Swaps in a nanobody against 2-amino-4-hydroxy-6-hydroxymethyldihydropteridine pyrophosphokinase

The target is 2-amino-4-hydroxy-6-hydroxymethyldihydropteridine pyrophosphokinase from Burkholderiales, and the binder is a nanobody. Residues are numbered sequentially along each chain as shown.

Target sequence: MSAAGAAAYIGIGANLGDARGNVQRAMLRLDKLKDTKLTGQSSLFRTAPVDADGDDYINAVARIETRLPPDQLLQELQALELEFGRERPYLNAPRTLDLDILLYGQQTILTDVLNVPHPRLTQRAFALIPLLQIDPFIAIPGMGAAHEFIPGIAAQAIQKL

Starting nanobody: DVQLQESGGGSVQAGGSLTLSCTASGLTSSINFFGWYRQAPGKERELIATIILEDITYYKDSVQGRFIITRDNTGDNTKSTVTLQMNRLKPEDTAVYYCNTIQIGRAGETWGQGTRVTVSS

Predicted complex (target, then binder):
């Protein structure tokens, strides 16, 4: 039953090249997906790479309203990731864009290709903080209010841009 | 280390107003959450208003339109005052009110000692 549309939350990340520009462009491209409308945007956030050799990550969260079923939404996001990879013609460009479905309405989805709520949502400051910026009272299916998980990630370094 | 001091609680008749104040010191993070929680007798503590980052505010439905959270944006960056203006108070607002902060990039959260608000009919 997706005829009325569902609220979904998309994690957006990039760590190389024009990472800020890629996150911003990806955010806007979500409004162009089939049967989908962008309804909220977080600020951009910077985190240090886990490996000492990488560039900083730039992350954000989008809220969308979509009539795409979860598997079709995943396919559209994967196509968008690939498009961003092909649009980067400079030498040594690393992974350009990551798009994750963090939440899809109040559904729990456990398939070979899609786990929603995203299994690490409550463990990652770069996903949880921007999510709460958009919807500070949001509940995570099976886990309770998202804001209750902030103390557990408070030690993670993150900067708002 | 972060310390919080609440003040402004007291007794008031229904329909009245109170202003709670939370003075924070020892702040070190550019990303922080401040919240007002309340705990009524026999109830669990609940978040009722929050101000995140610098100025983004959210309210629980039960207080929306009656309560206003603000944060002082003057003074040095290690200190801040967060205020909860409570208007059109009702007997069901009777509770101990707690200020809370989480400083991202540092472990743990900090709670104030609480300030009691009693609203009589």
């Amino acid at each position: 039953m997706s005829a009325a549309g569902a609220a979904a939350y998309i994690g957006i990340g990039a760590n190389l090249g024009d990472a800020r520009g890629n996150v911003q462009r990806a955010m806007l491209r979500l409004d162009k997906l089939k049967d989908t409308k962008l309804t909220g945007q977080s600020s951009l956030f910077r985190t240090a790479p886990v490996d000492a050799d990488g560039d900083d990550y730039i992350n954000a969260v989008a809220r969308i309203e979509t009539r795409l079923p979860p598997d079709q939404l995943l396919q559209e996001l994967q196509a968008l990731e690939l498009e961003f990879g092909r649009e980067r013609p400079y030498l040594n460009a690393p992974r350009t864009l990551d798009l994750d479905i963090l939440l899809y309405g109040q559904q729990t989805i456990l398939t070979d290709v899609l786990n929603v709520p995203h299994p690490r949502l409550t463990q990652r400051a770069f996903a949880l903080i921007p999510l709460l910026q958009i919807d500070p009272f949001i509940a995570i299916p099976g886990m309770g209010a998202a804001h209750e998980f902030i103390p557990g990630i408070a030690a993670q370094a993150i900067q708002k841009l | 280390d972060v310390q919080l001091q609440e003040s402004g609680g007291g007794s008031v008749q229904a329909g009245g107003s109170l202003t709670l104040s939370c003075t924070a010191s020892g702040l070190t993070s550019s990303i922080n959450f401040f919240g007002w929680y309340r705990q009524a007798p026999g109830k669990e503590r609940e978040l009722i208003a929050t101000i995140i980052l610098e100025d983004i505010t959210y309210y629980k439905d039960s207080v929306q339109g009656r309560f206003i959270i603000t944060r002082d944006n003057t003074g040095d960056n290690t200190k801040s005052t967060v205020t909860l203006q409570m208007n059109r108070l009702k007997p069901e607002d009777t509770a101990v009110y707690y200020c809370n902060t989480i400083q991202i990039g540092r472990a743990g959260e900090t709670w104030g000692q609480g300030t009691r608000v009693t609203v009589s009919s």

The structures, contacts and rankings described here all come from a computational model; they are plausible predictions, and none has been tested by experiment.

Trial 1 combines Ile56→Leu + Tyr58→Trp + Ala107→Thr, and the result ranks far worse than the baseline, which here is the starting nanobody. In that baseline, Ile56 and Tyr58 belong to the second binding loop, CDR2. Ile56 packs against the target's Gln133, while the Tyr58 side chain hydrogen-bonds to the backbone of Gln133 and lies against Pro136 and Phe137. Ala107, in the third loop, CDR3, only grazes Ala155. With the swaps, the model finds no placement it can trust, so there are no new contacts to read. Tryptophan's extra bulk may be hard to fit at 58, but the three swaps cannot be separated. The baseline stays unchanged.

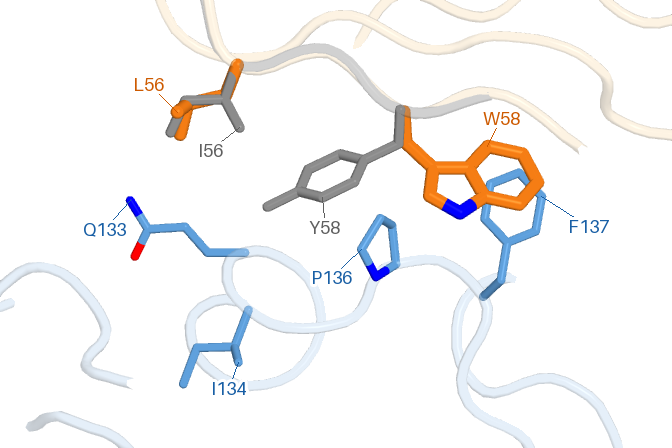
Binder swaps Tyr58→Trp and Ile56→Leu, with the old side chains in gray, the new ones in orange and target residues Gln133, Ile134, Pro136 and Phe137 in blue. In every panel, a dashed line is a polar contact in that particular model; the description keeps to bonds found in a majority of the models.

Trial 2 makes two swaps, Tyr58→Ile + Ala107→Gly. This design ranks better and becomes the new baseline, carrying both changes. Ile58 gives up the hydrogen bond to Gln133 but keeps its packing on Pro136 and Phe137 and adds His147. At 107, a slight touch on Ala155 is replaced by a backbone-to-backbone hydrogen bond with Ala154. Glycine has no side chain, which may let the two backbones come close enough to pair. Nearby, the binder's Phe33 also gains packing on Ile150. Which swap matters more is not resolved.

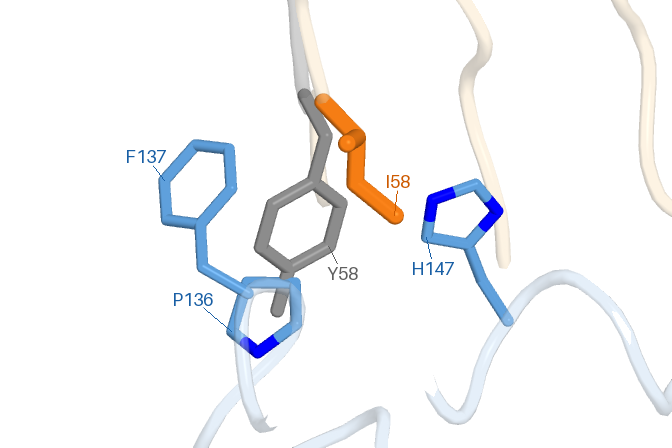
Binder swap Tyr58→Ile beside target residues Pro136, Phe137 and His147.

Trial 3 tests Leu53→Tyr + Ile104→Asp + Glu109→Leu. It ranks far worse, and the baseline stands. Before the change, Leu53 in CDR2 packs on Gln133, Ile104 in CDR3 sits against Ile129 and Ala154, and Glu109 makes only a light contact with Pro151. Afterwards the model no longer settles on a reliable pose. Aspartate puts a negative charge where isoleucine had met nonpolar neighbors, a likely source of trouble, though the other two swaps may contribute.

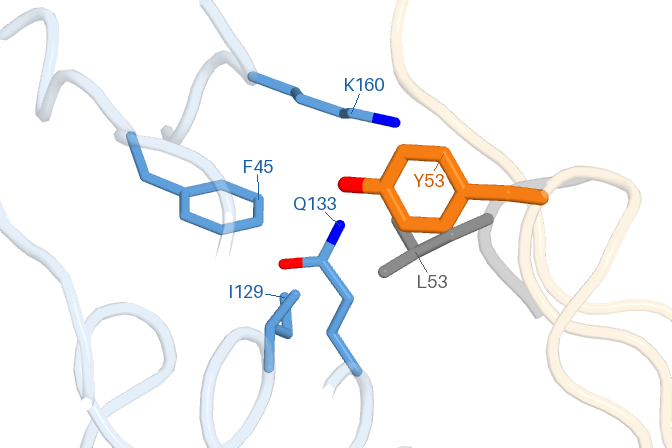
Binder swap Leu53→Tyr with target residues Phe45, Ile129, Gln133 and Lys160.

In trial 4 the swaps are Ser30→Asn + Ile52→Lys + Thr57→Leu. Again the design ranks far worse than the baseline, which is kept. Ser30, in the first loop, CDR1, has no steady contact with the target to lose, and Thr57 merely brushes Phe137. Ile52 has the most at stake, since it packs on the target's Leu132. The modelled variant has no dependable pose. A charged lysine facing a leucine is a poor match in polarity, which may explain part of the drop.

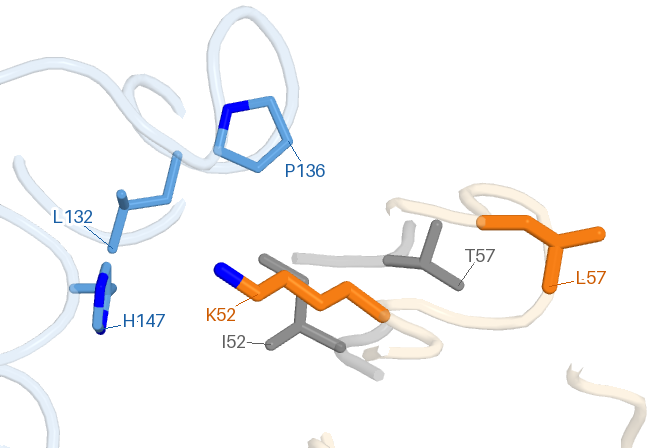
Binder swaps Ile52→Lys and Thr57→Leu with target residues Leu132, Pro136 and His147.

Trial 5 brings together Ile31→Pro + Ile102→Leu + Gly105→Leu, and it ranks far worse, leaving the baseline as it was. All three positions are busy beforehand. Ile31 in CDR1 packs on Phe45, Ile158, Gln159 and Lys160; Ile102 in CDR3 packs on Ile150, Pro151 and Ala154; and the backbone of Gly105 hydrogen-bonds with the backbones of Ala154 and Gln156. None of this can be traced in the variant, whose placement is uncertain. Proline's rigid ring may disturb the first loop, but the blame could equally lie in CDR3.

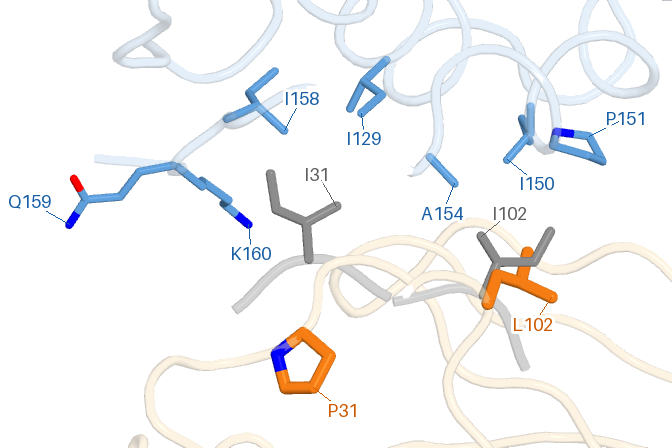
Binder swaps Ile102→Leu and Ile31→Pro with target residues Ile129, Ile150, Pro151, Ala154, Ile158, Gln159 and Lys160.

Trial 6 introduces Ile56→Asn + Ile58→Asn + Glu109→Asp. The combination ranks far better, and all three swaps go forward in the new baseline. Ile56 had packed on Gln133 and Pro136; the Asn56 side chain instead hydrogen-bonds to the backbone of Gln133. Asn58 still packs on Pro136 and Phe137 but leaves His147, which the binder's Tyr37 now both packs against and hydrogen-bonds. Leu47 gains Phe137, and Asp109 packs more firmly on Pro151 than Glu109 did. There are losses too: Ile31 leaves Phe45 and Ile158, and Ile104 leaves Ala154. A likely benefit is that asparagine's polar side chain can satisfy exposed backbone, as isoleucine's cannot.

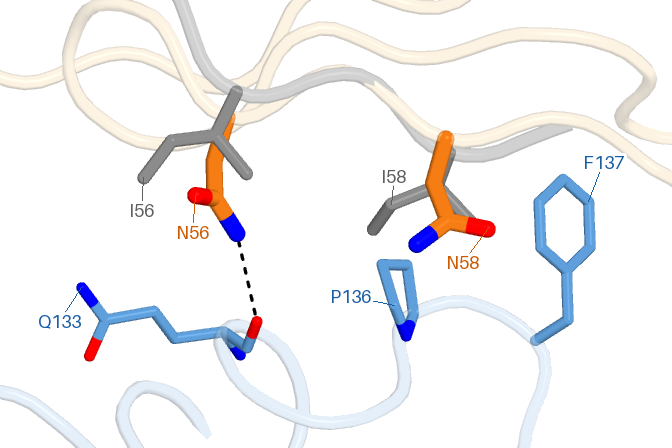
Binder swaps Ile58→Asn and Ile56→Asn with target residues Gln133, Pro136 and Phe137.

Trial 7 applies Asn56→Lys + Gly105→Met + Gly108→Tyr. The outcome ranks far worse, so the baseline is retained. Lys56 loses the hydrogen bond to Gln133 and barely touches that residue. Met105 keeps its backbone bond with Ala154 and adds packing on Ala157, while Tyr108 finds no steady partner where Gly108 had grazed Ala154. Ile31 regains Ile158 and Gln159, and Ile52 reaches Pro136. Against these gains, Tyr37 loses its hydrogen bond to His147 and Arg106 its backbone bond to Ala154. The lost polar contacts plausibly outweigh the added packing.

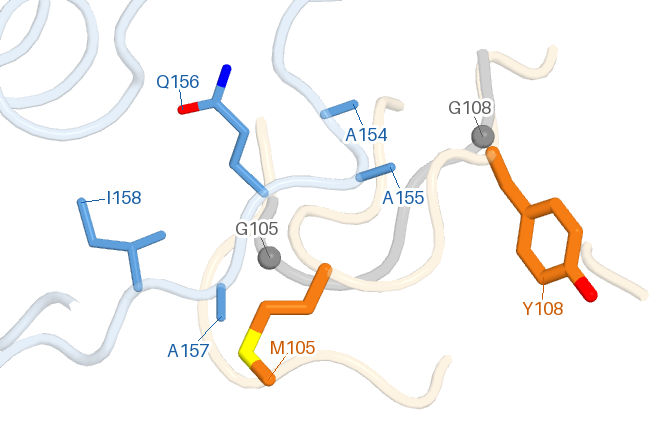
Binder swaps Gly105→Met and Gly108→Tyr with target residues Ala154, Ala155, Gln156, Ala157 and Ile158.

Trial 8 uses Asn56→Leu + Asn58→Tyr + Gly107→Pro, which together rank far worse; the baseline does not move. Leu56 still packs on Gln133 but, having a nonpolar side chain, cannot replace the hydrogen bond. Tyr58 does form a side-chain hydrogen bond to the Gln133 backbone and packs on Pro136 and Phe137, yet this does not rescue the design. Pro107 packs on Ala155 and loses the backbone bond to Ala154. Elsewhere, Tyr37 drops its hydrogen bond to His147, Ile52 leaves Leu132, and Phe33 shifts from Ile150 to Ile129, while Ile31 gains Ile158.

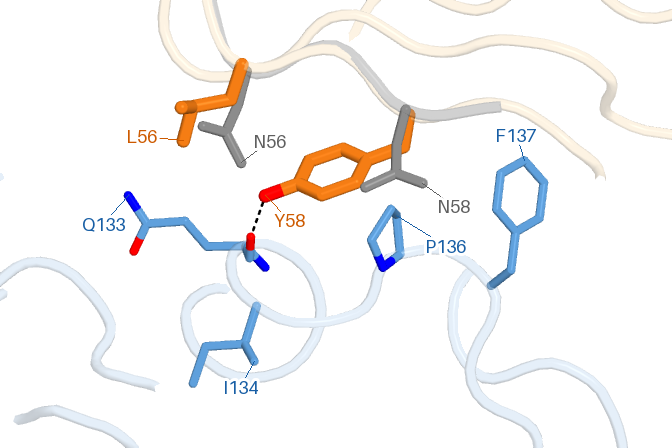
Binder swaps Asn58→Tyr and Asn56→Leu with target residues Gln133, Ile134, Pro136 and Phe137.

Trial 9 pairs changes in two loops: Asn58→His + Gly107→Ala + Asp109→Glu. It ranks worse, and the baseline holds. His58 packs on Pro136 and Phe137 just as Asn58 does, and Glu109 stays on Pro151. The clear change is at 107, where alanine loses the backbone bond to Ala154 and only skims Ala155; its added methyl group may keep the backbones apart. Ile52 also leaves Leu132. Ile31 picks up Phe45, Ile158 and Gln159, evidently without making up the difference.

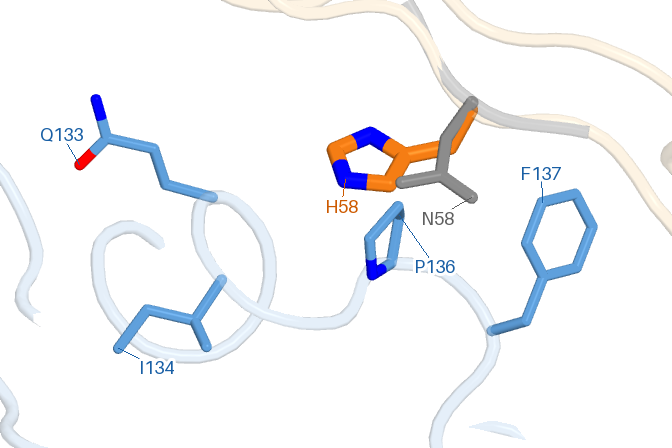
Binder swap Asn58→His with target residues Gln133, Ile134, Pro136 and Phe137.

Trial 10 tries Ile31→Val + Tyr59→Phe + Gly105→Leu. Far worse is how it ranks, and nothing is carried forward. Val31 loses the packing on Lys160 that Ile31 had, perhaps because its side chain is shorter. Phe59 brushes Phe137 as lightly as Tyr59 did. Leu105 keeps the backbone bond with Ala154 and adds Ala157, but Arg106 loses its own bond there, Ile104 leaves Ile129, and Asn58 leaves Phe137.

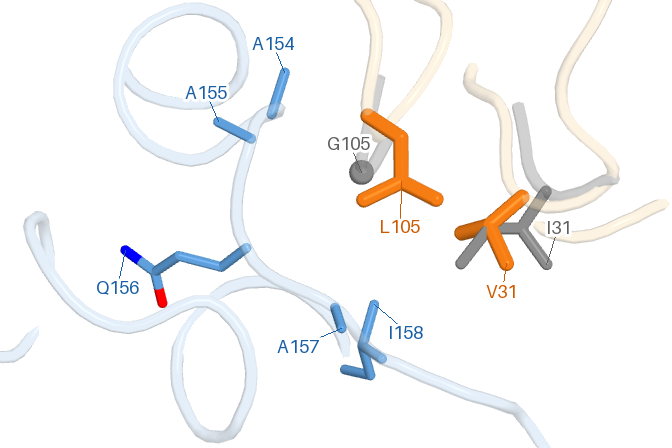
Binder swaps Gly105→Leu and Ile31→Val with target residues Ala154, Ala155, Gln156, Ala157 and Ile158.

Trial 11 consists of Phe33→Met + Asn58→Tyr + Ile102→Val. The design ranks far worse than the baseline, which remains in place. Met33 only grazes His147 and Ile150, where Phe33 had packed on Ile150. Tyr58 keeps Pro136 and Phe137. Val102 holds Ile150 but loses Pro151, as might be expected of a smaller side chain. The hydrogen bonds from Tyr37 to His147 and from Asn56 to Gln133 disappear as well, although Ile31 gains Phe45 and Ile158, and Ile104 gains Ala154.

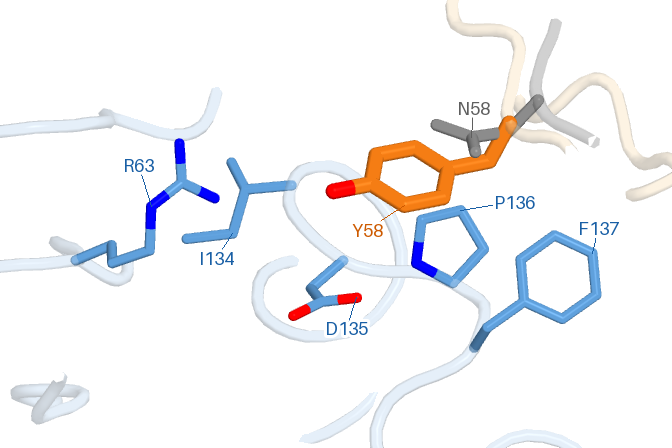
Binder swap Asn58→Tyr with target residues Arg63, Ile134, Asp135, Pro136 and Phe137.

Trial 12 changes Ile31→Leu + Leu53→Gly + Arg106→Val. This version ranks better, and its three swaps join the baseline. Leu31 packs on Lys160 as Ile31 did. Gly53 gives up all of Leu53's packing on Phe45, Gln133 and Lys160. Val106 keeps the backbone bond with Ala154, which does not rely on the side chain. In CDR2, Asn56 adds packing on Gln133, and the Asn58 side chain now hydrogen-bonds to the Gln133 backbone while leaving Phe137. That new bond may help offset what is lost at 53, but the contacts do not fully explain the gain.

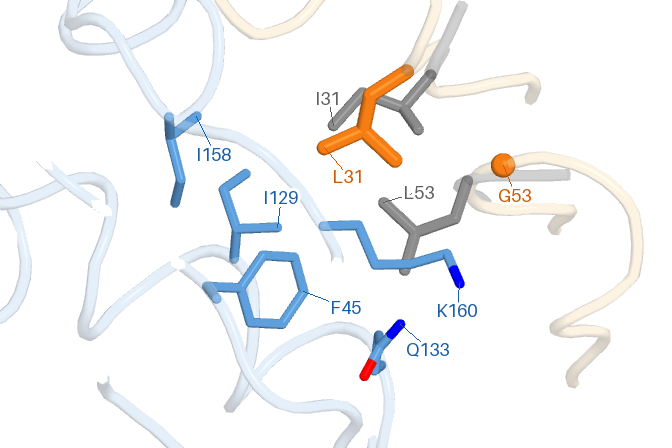
Binder swaps Leu53→Gly and Ile31→Leu with target residues Phe45, Ile129, Gln133, Ile158 and Lys160.

Trial 13 makes two modest swaps, Ile104→Val + Asp109→Asn. Compared with the baseline, the product ranks worse and is set aside. Val104 still packs on Ile129, and Asn109 still packs on Pro151, so the swapped positions themselves offer no explanation. The differences lie elsewhere: Phe33 gains Ile129 and Leu132, while Thr50 loses Pro136 and Ile52 loses both Leu132 and Gln133. The weaker CDR2 packing may account for the result.

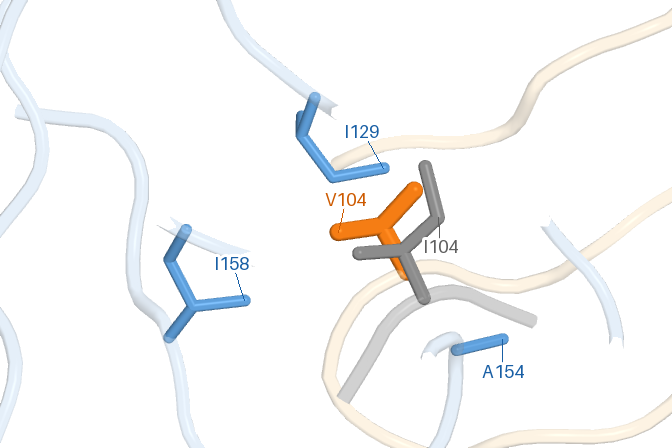
Binder swap Ile104→Val with target residues Ile129, Ala154 and Ile158.

Trial 14 joins Tyr59→Lys + Ile104→Asp. It ranks far worse, so the baseline persists. Tyr59 had only a faint contact with Phe137, whereas Ile104 packs on Ile129. The model cannot place this variant with confidence. As in trial 3, aspartate sets a charge against a nonpolar residue, which is the likelier problem, though Lys59 is not cleared.

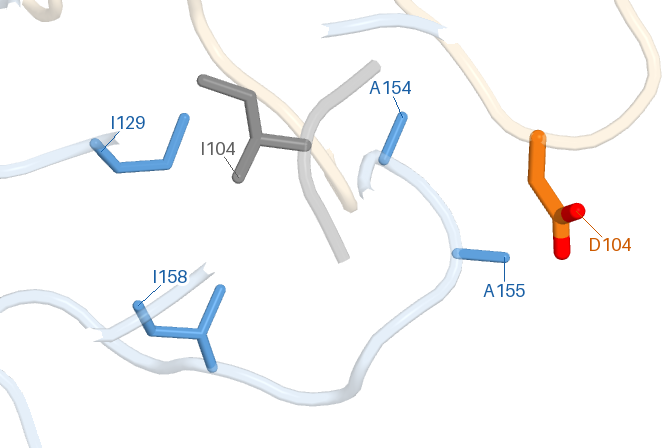
Binder swap Ile104→Asp with target residues Ile129, Ala154, Ala155 and Ile158.

Trial 15 includes Leu31→Ile + Asn58→His + Gly107→Ala. The set ranks far worse, and the baseline is untouched. Ile31 packs on Lys160 just as Leu31 does. His58 hydrogen-bonds to the backbone of Ile134 instead of Gln133 and packs on Pro136 and Phe137. Ala107 again loses the backbone bond to Ala154, consistent with even a small side chain being unwelcome there. Ile52 leaves Leu132 and Asn56 stops packing on Gln133, while Phe33 gains Ile129.

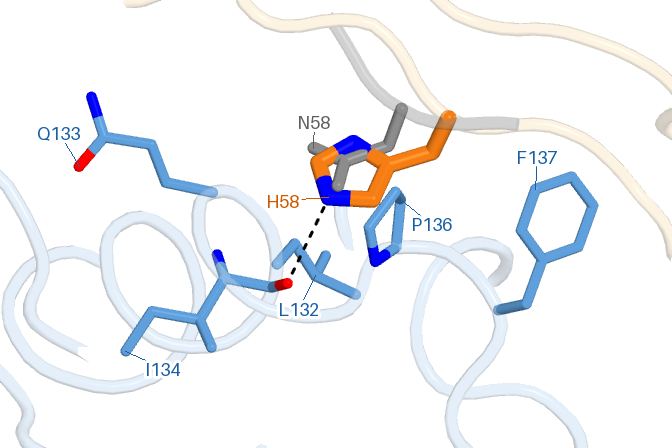
Binder swap Asn58→His with target residues Leu132, Gln133, Ile134, Pro136 and Phe137.

Trial 16 tests Asn58→Ile + Ile102→Val + Val106→Arg, and it ranks far worse than the baseline. Ile58 packs on Pro136 and Phe137 but, being nonpolar, cannot keep the side-chain hydrogen bond to Gln133. Asn56 loses its bond to the same backbone. Val102 stays on Ile150 and again drops Pro151. Arg106 keeps the backbone bond with Ala154, so that contact does not explain the fall.

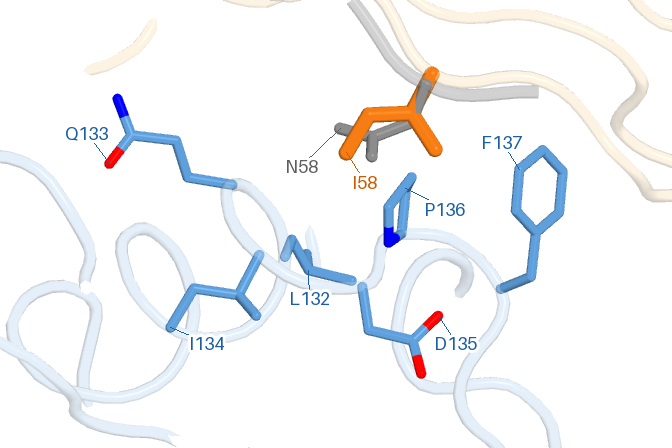
Binder swap Asn58→Ile with target residues Leu132, Gln133, Ile134, Asp135, Pro136 and Phe137.

The best design overall is therefore the one from trial 12, which ranks far better than the starting nanobody. It carries Ile31→Leu, Leu53→Gly, Ile56→Asn, Tyr58→Asn, Arg106→Val, Ala107→Gly and Glu109→Asp.

Final nanobody: DVQLQESGGGSVQAGGSLTLSCTASGLTSSLNFFGWYRQAPGKERELIATIIGEDNTNYKDSVQGRFIITRDNTGDNTKSTVTLQMNRLKPEDTAVYYCNTIQIGVGGDTWGQGTRVTVSS

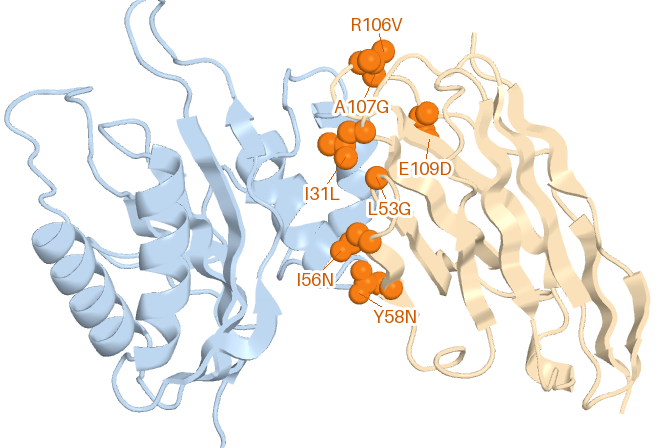
The whole final complex, with the target in pale blue, the binder in pale orange and the side chains that differ from the start shown as orange spheres.

Taken together, the predictions favor a binder that meets this target with polar side chains in CDR2 and a slim, backbone-paired CDR3. At 56 and 58, asparagine suits the Gln133 backbone. Lysine or leucine at 56 loses that hydrogen bond, and every replacement tried for Asn58 ranks lower, though always alongside other swaps. Glycine is favored at 107, where alanine and proline both lose the bond to Ala154. It also looks best at 105: leucine and methionine accompany large drops even when the backbone bond survives. At 106, arginine and valine both keep their bond in the closest comparisons, so the side chain's role is unclear.

Nonpolar side chains belong at 52, 102 and 104, facing Leu132, the Ile150 and Pro151 pair, and Ile129. Charge is best avoided at 52 and 104, and trimming isoleucine to valine at 102 costs contact with Pro151. Phe33 is worth keeping for Ile150, and Leu31 or Ile31 for Lys160. Position 53 tolerates glycine, and Asp109 sits well on Pro151. Because the swaps were always made in groups, these are preferences to test one at a time, not settled rules.